Biochemist: The target is a host attachment protein from Pseudomonadota.

Target sequence: MATVTWVLVSNAAEARLFKNEGCNTGLHLVQDWQHPDSRKHQDELVTDAGGRVQQSFAAGARPGIEWQTSPKEAEMLQFANELATYLGTARKQNAFQHLVLVASPHILGLLREKLDAPTSAMISGTLSKDYTYVGIEELRKHLAEVMCP

Starting binder sequence: SLLEEKLKKYSEEQQEIFREYYEEFKKKLEENPGVEAYLKVMGSIDDIAYLYPREFMEDLEEMVYLYYERIQRERRRRQ

In silico complex, binder last:
Amino acid sequence: MATVTWVLVSNAAEARLFKNEGCNTGLHLVQDWQHPDSRKHQDELVTDAGGRVQQSFAAGARPGIEWQTSPKEAEMLQFANELATYLGTARKQNAFQHLVLVASPHILGLLREKLDAPTSAMISGTLSKDYTYVGIEELRKHLAEVMCP
Amino acid sequence: SLLEEKLKKYSEEQQEIFREYYEEFKKKLEENPGVEAYLKVMGSIDDIAYLYPREFMEDLEEMVYLYYERIQRERRRRQ
Repeated sequence: MATVTWVLVSNAAEARLFKNEGCNTGLHLVQDWQHPDSRKHQDELVTDAGGRVQQSFAAGARPGIEWQTSPKEAEMLQFANELATYLGTARKQNAFQHLVLVASPHILGLLREKLDAPTSAMISGTLSKDYTYVGIEELRKHLAEVMCP
Repeated sequence: SLLEEKLKKYSEEQQEIFREYYEEFKKKLEENPGVEAYLKVMGSIDDIAYLYPREFMEDLEEMVYLYYERIQRERRRRQ
């Protein structure tokens, strides 16, 4: 009898959900989420305040940590909640027996906080990497660390 | 250790910077172990990311995530 594994591949702004129906059967897209204003890594390198803490990289002194919520944190939490709700509903419908999470550390931590206990119990593997930009064949190579894709 | 493995590719100065941030983030997570502290730590990482190479920041994020996850597992066992 085939075991169904769902594989969620996500970062803070987008996600793709795949189904695997057994060893060496590959990945089949189930659902995808796209956020209209997602940002790329290069956008993350744009200095917001133009290096507002100038002495941090000129004098060898390290900047102090300012504990404040990033403007985007509420959006990320909402996205994690949306993904967790979808997965929880699908678990109740017996859509999968195993769940593999492949996500950037930021969203992975939030997602694990938002998943209900029964759904969390279905997690059979995690990769704390943002692989949203890789194609299916490369993704399968990475997944071999935690499943037989 | 995973920390020592990740740090091998960095210079001694870079390793010192990494350890100082990591210890400070761990302390923040310990003070208020929950999603609010996690969001603040990750927000702080985002704020300083422009100062350091992408791989350095990604390694730091991963170590923080792993530490946070360890804290959450320990909290569940105590209940």

Every structure and binding outcome discussed here is a computational prediction, not a measurement.

How does L51W, in the binder's third helix, change affinity for the target?

Structural biologist: It is predicted to leave affinity about the same. Leucine and tryptophan both rest against target P63, and the larger ring brings no evident benefit. The starting design remains the incumbent, the best so far and the basis for the next change.

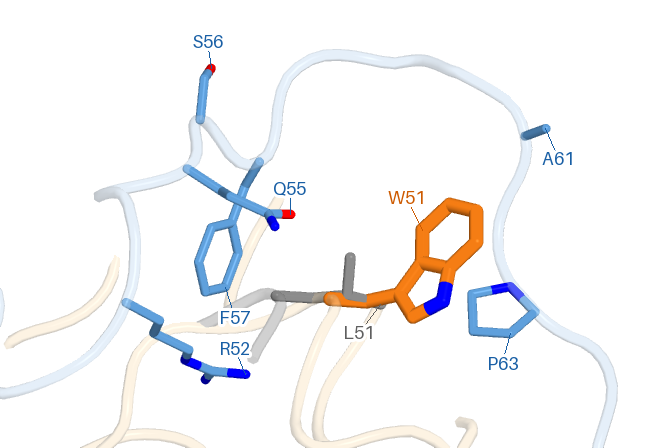
Binder change L51W near target F57 and P63, with the old side chain gray, the new one orange and target residues blue. Only one of the repeated predictions is pictured each time, with dashes for its possible hydrogen bonds; the text counts only contacts that most of the models share.

Biochemist: If the binder carried Y65G in its fourth helix, what would you anticipate?

Structural biologist: A steep decline in predicted binding. The tyrosine lies across target P105, L108, G109, R112 and S128, and hydrogen bonds to R112. With glycine, no reliable binding arrangement emerges. Losing the ring probably empties that patch, and glycine may also loosen the helix.

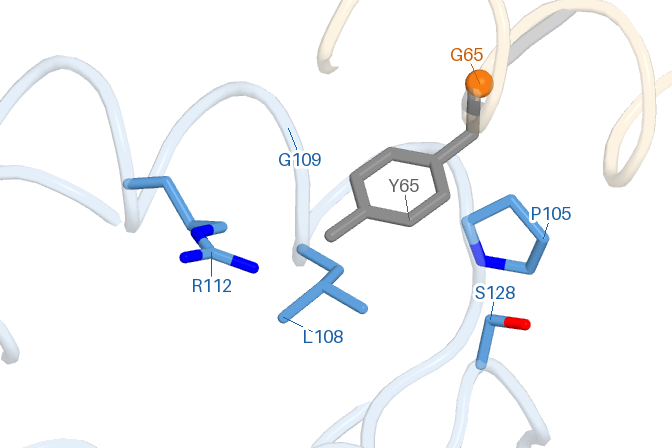
Y65G laid onto the earlier design's pose, beside target P105, L108 and R112.

Biochemist: Suppose E13L were present in the binder's second helix. Would it become a poorer binder?

Structural biologist: No, it is modelled as about as good as before. The glutamate has no consistent partner, whereas leucine reaches target F57, A58 and A59. That added nonpolar contact brings no clear advantage, so the change is not kept.

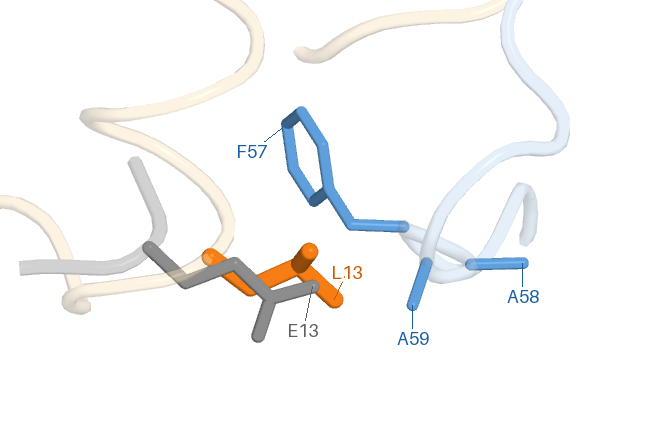
E13L beside target F57, A58 and A59.

Biochemist: Would Y65P, in the fourth helix, be a step backward for this binder?

Structural biologist: Yes, predicted binding worsens greatly, and the binder cannot be placed with confidence. Proline can reproduce neither the tyrosine's broad coverage nor its hydrogen bond to target R112. It may distort the helix too, but the similar result with glycine suggests that the missing ring matters.

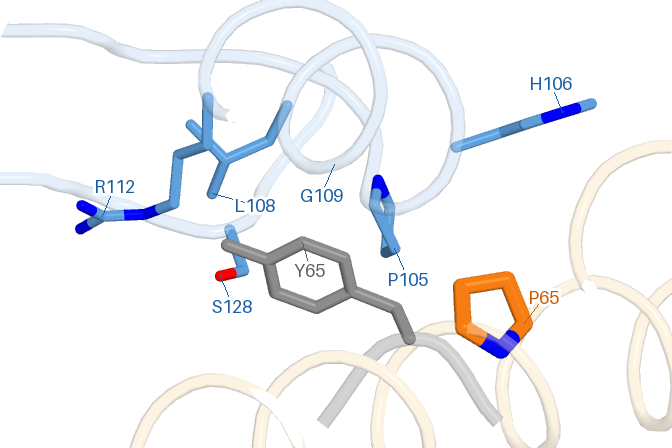
Y65P with target P105, G109 and R112.

Biochemist: How does E20N, in the second helix, alter the way the binder recognises the target?

Structural biologist: Predicted recognition is essentially unchanged, and the incumbent stays. The glutamate forms a salt bridge with target R62, while asparagine only grazes that arginine. This charge pair therefore seems dispensable.

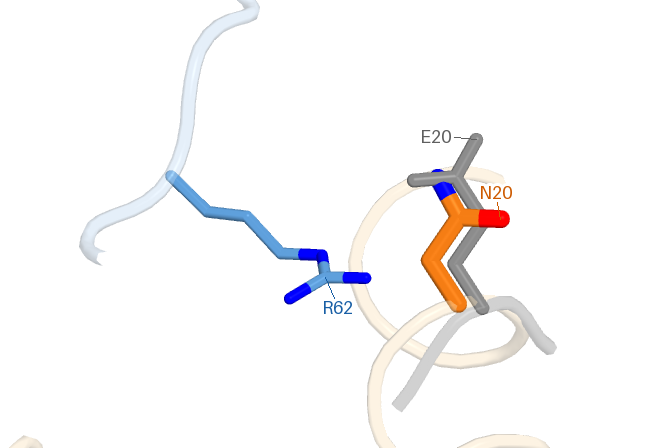
E20N next to target R62.

Biochemist: Does the M42F variant, changed in the third helix, bind more tightly than the incumbent?

Structural biologist: Yes, it is predicted to, and it becomes the incumbent. Like methionine, phenylalanine sits against target P105 and H106, and binder Y38 now meets H106 as well. A rigid aromatic face plausibly fits those two rings better than a flexible chain does.

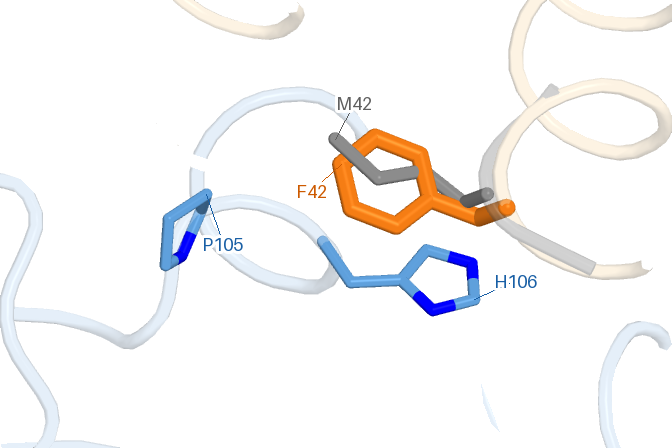
M42F beside target P105 and H106.

Biochemist: What does S44A, in the same binder helix, do to affinity?

Structural biologist: It raises predicted affinity and is carried forward. The serine's hydrogen bond to the backbone of target E66 goes, but alanine still touches target W67. Elsewhere, binder L51 gains a backbone hydrogen bond with target A58. Alanine favors helices and may better suit the nonpolar face of the tryptophan.

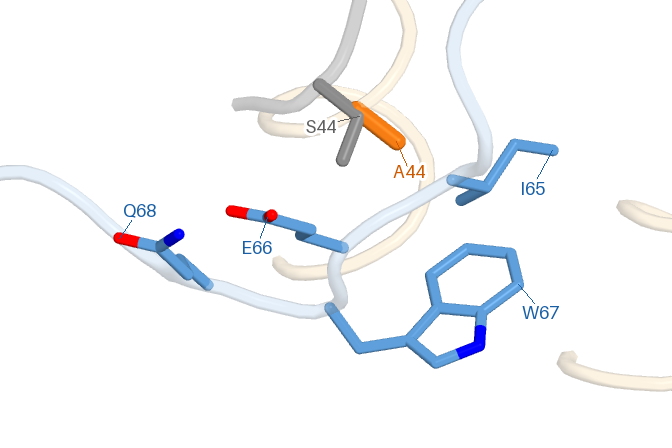
S44A with target I65, E66 and W67.

Biochemist: What would you anticipate from Y52F, in the loop after the binder's third helix?

Structural biologist: Essentially no change in computed binding, so the tyrosine stays. Either ring leans on target F57, which suggests that the hydroxyl contributes little.

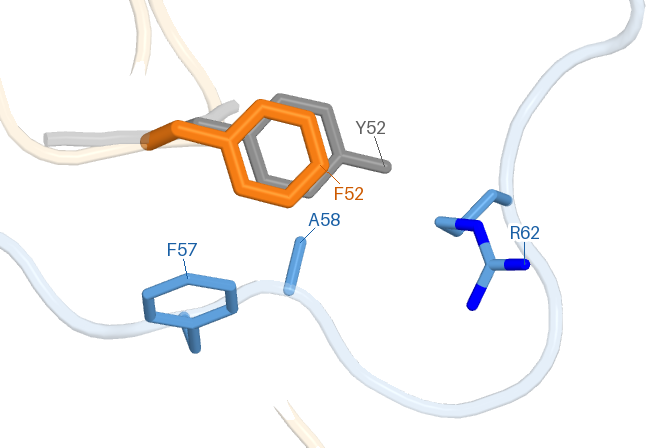
Y52F near target F57, A58 and R62.

Biochemist: Suppose the binder had both E24A in helix two and F42S in helix three. Would it bind more poorly?

Structural biologist: Yes, far more poorly in the prediction, with no dependable placement on the target. In the incumbent, E24 lies against target I65 and F42 covers target P105 and H106. Both replacements remove packing surface. Losing the ring is a plausible cause, but this pair cannot separate the two effects.

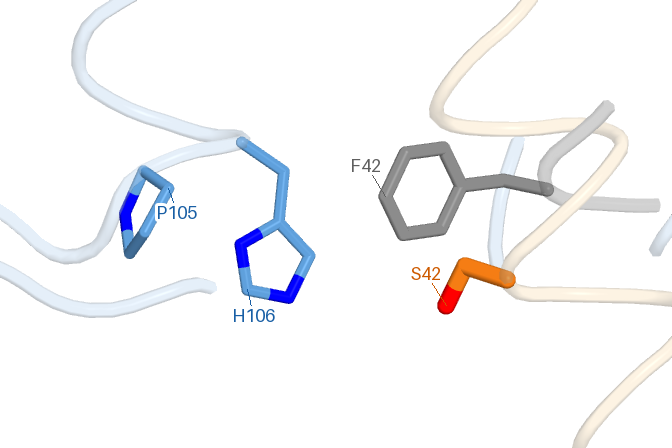
F42S, from the paired change, beside target P105 and H106.

Biochemist: Would Y50L in helix three, together with E61W in helix four, set the binder back?

Structural biologist: Yes, modelled binding falls sharply. Binder Y50 only skims target Q54, whereas leucine settles against target L45. At binder position 61, either side chain meets target P105. Elsewhere some contacts appear and others vanish, including the salt bridge from binder D46 to target K72. These shifts do not clearly explain the drop, and neither change can be blamed alone.

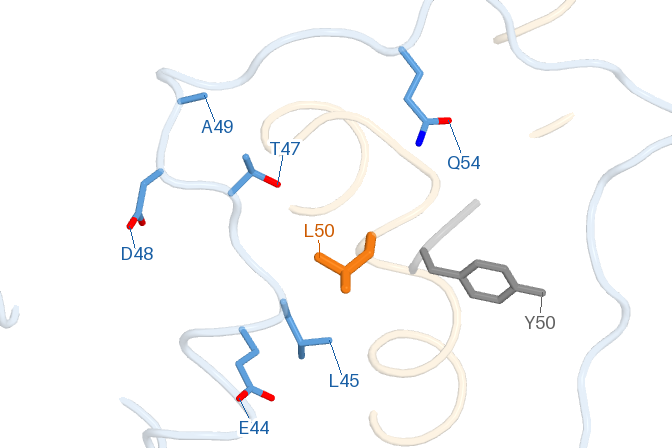
Y50L, from the paired change, near target L45 and Q54.

Biochemist: How does F25I, in the binder's second helix, affect recognition?

Structural biologist: Recognition is computed to stay about level, so the incumbent holds. Phenylalanine touches target I65 and W67, while isoleucine retains only W67. A smaller hydrophobic side chain appears sufficient here.

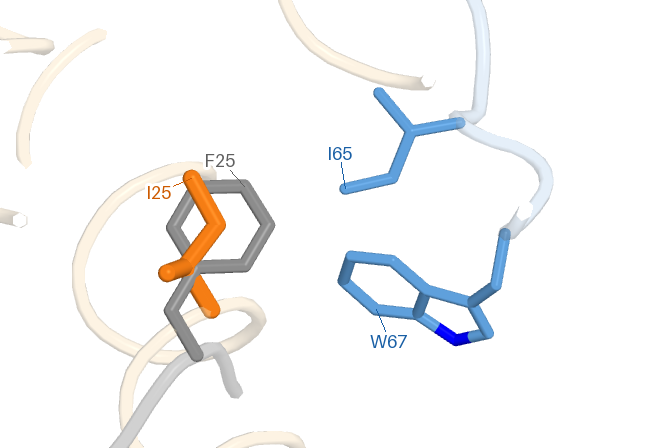
F25I beside target I65 and W67.

Biochemist: Does the L39N variant, changed in helix three, hold the target more tightly than the incumbent?

Structural biologist: Yes, tighter binding is predicted, and it takes over as incumbent. Leucine lies against target E73 and L110. Asparagine gives up L110 but stays against E73, hydrogen bonding to it and to target H106. An amide can both donate and accept hydrogen bonds, which probably suits these polar neighbours better.

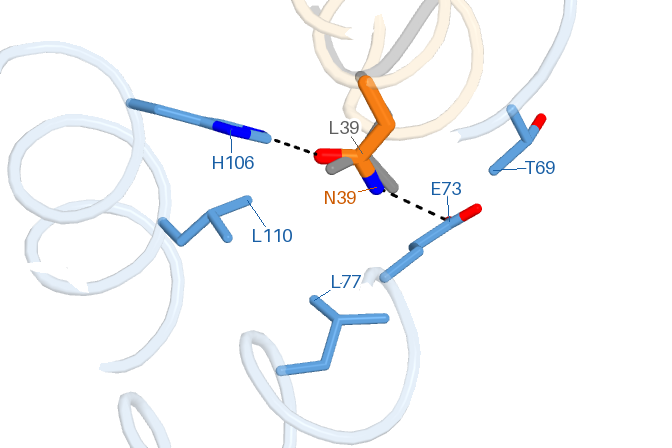
L39N among target E73, H106 and L110.

Biochemist: How does E20S, in the binder's second helix, change affinity?

Structural biologist: Expected affinity hardly moves, and the change is not adopted. The salt bridge to target R62 gives way to hydrogen bonds from the serine's side chain and backbone. As with asparagine, a negative charge seems optional here.

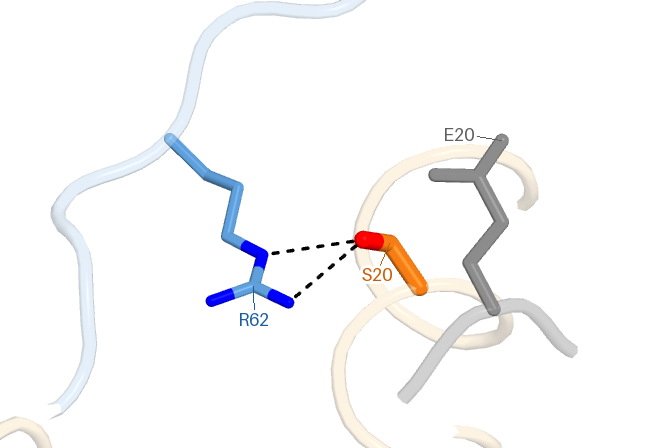
E20S next to target R62.

Biochemist: With L51R in the binder's third helix, what outcome would you expect?

Structural biologist: A decline in predicted binding. Arginine keeps the leucine's backbone hydrogen bond with target A58 and its contact with target P63, and adds packing against A58. The contacts alone do not explain the loss, though holding a charge beside these nonpolar residues may be costly.

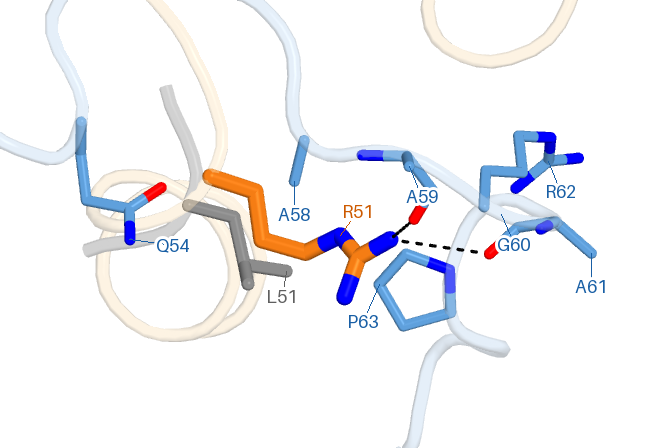
L51R with target A58, R62 and P63.

Biochemist: Suppose that position carried L51E instead. Would the binder be poorer?

Structural biologist: Yes, it is predicted to be much poorer. Glutamate still touches target P63 and hydrogen bonds to target S56, but the backbone bond to target A58 disappears. Since tryptophan is tolerated in the starting design and both charges do badly here, the site appears to prefer an uncharged, hydrophobic side chain. Leucine stays.

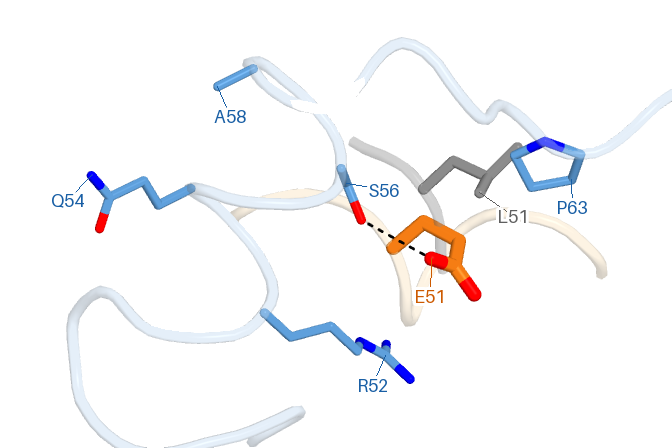
L51E with target S56, A58 and P63.

Biochemist: Would G43N in helix three, combined with L66F in helix four, be a step backward for the binder?

Structural biologist: No, it is a predicted step forward, and both changes join the incumbent. Glycine scarcely reaches target Q68 and S70, whereas asparagine hydrogen bonds to the Q68 backbone and to target E73. Binder L66 has no stable contact, and phenylalanine there just brushes target S128. The salt bridge from binder D46 to target K72 also returns. The amide's bonds are a tempting explanation, but neither change is examined alone.

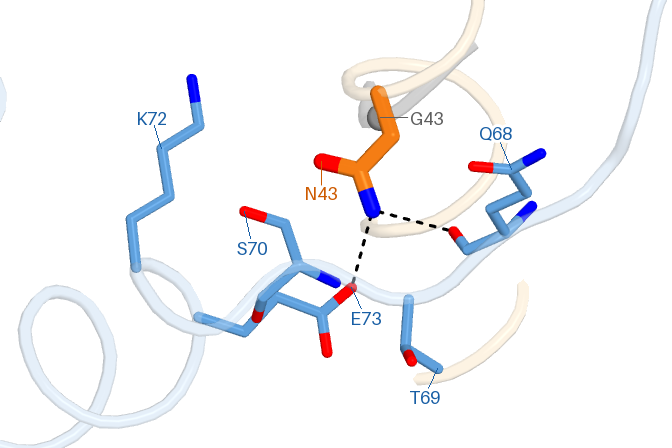
G43N, from the paired change, near target Q68, S70 and E73.

Biochemist: How does E13W, in the second helix, alter the binder's recognition of the target?

Structural biologist: Modelled recognition becomes far worse. Unlike glutamate, which has no lasting contact, tryptophan reaches target F57, A58 and A59. Meanwhile binder Y38 loses target L110, and binder K40 loses target W67. Leucine reaches the same patch harmlessly in the starting design, so bulk may be the problem, although the surrounding binder also differs.

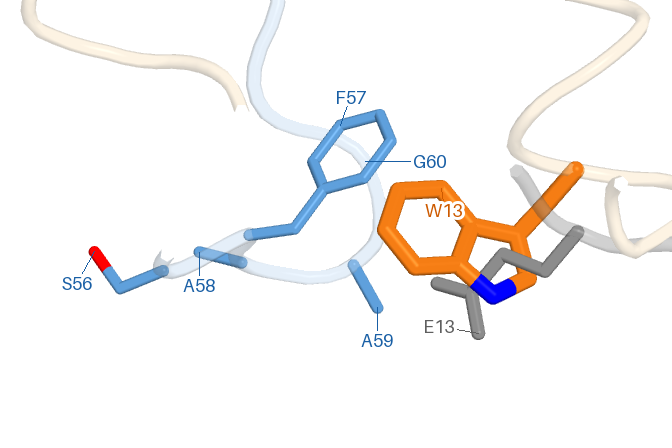
E13W beside target F57, A58 and A59.

Biochemist: Does the K28E variant, changed in helix two, bind more tightly than the incumbent?

Structural biologist: No, much less tightly, according to the prediction. Both side chains lie against target W67, so the contacts offer no clear reason. A positive charge can interact favorably with an aromatic face, and reversing it might forfeit that attraction or disturb the binder's own charge balance.

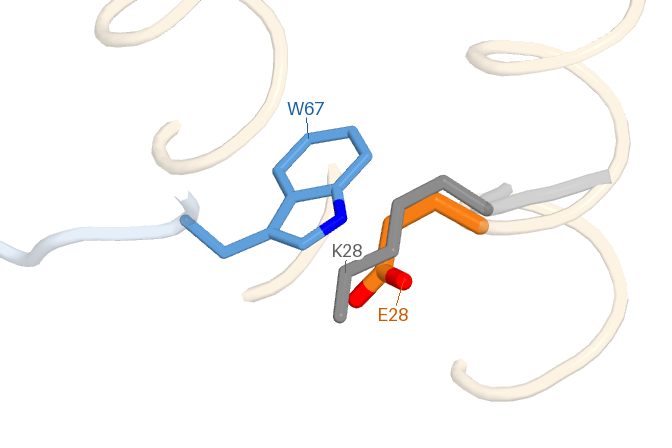
K28E next to target W67.

Biochemist: What does A44I, in the binder's third helix, do to affinity?

Structural biologist: It lowers predicted affinity drastically, so alanine stays. Alanine nestles against target I65 and W67, but with isoleucine no trustworthy complex emerges. Given that serine is accommodated and alanine does better, the space is probably too tight for a large, branched side chain.

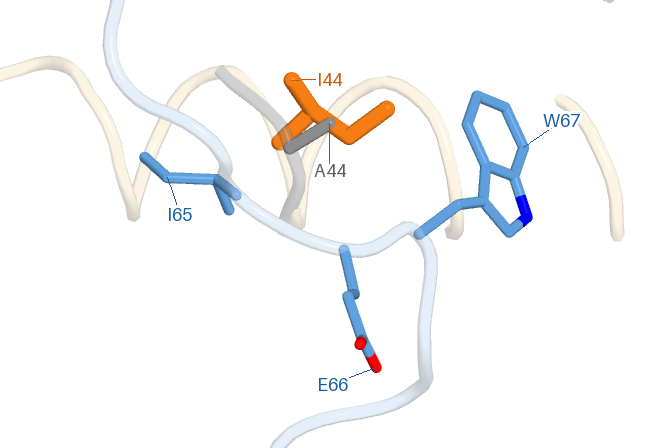
A44I with target I65, E66 and W67.

Biochemist: Which design is best overall?

Structural biologist: The one carrying L39N, M42F, G43N, S44A and L66F. It is predicted to bind far better than the starting design, and its interface is modelled with confidence.

Final binder sequence: SLLEEKLKKYSEEQQEIFREYYEEFKKKLEENPGVEAYNKVFNAIDDIAYLYPREFMEDLEEMVYFYYERIQRERRRRQ

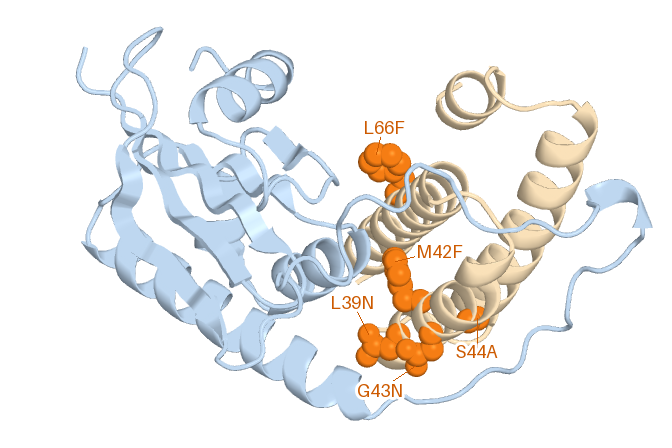
The whole final complex, with the target pale blue, the binder pale orange and side chains that differ from the start as orange spheres.

Biochemist: So what does this target want from a binder?

Structural biologist: The predictions favor aromatic rings against the target helix around P105: binder Y65 stretching from P105 to R112, and binder F42 over P105 and H106. Near target E73 they favor a polar amide at binder position 39. Another at 43 looks useful, although its support comes only in combination with L66F.

Along the target loop containing P63, I65 and W67, they favor a small alanine at binder position 44, a hydrophobic residue at 51, and lysine over glutamate at 28. Binder positions 20, 25 and 52 are more forgiving, accepting small polar residues, isoleucine and phenylalanine respectively.

They argue against glycine or proline at binder position 65, bulk at 44, either charge at 51 and tryptophan at 13, as well as the pairs E24A with F42S and Y50L with E61W. Touching more of the target is not enough, and the predicted gains seem to come from matching each side chain's size and polarity to the surface it faces.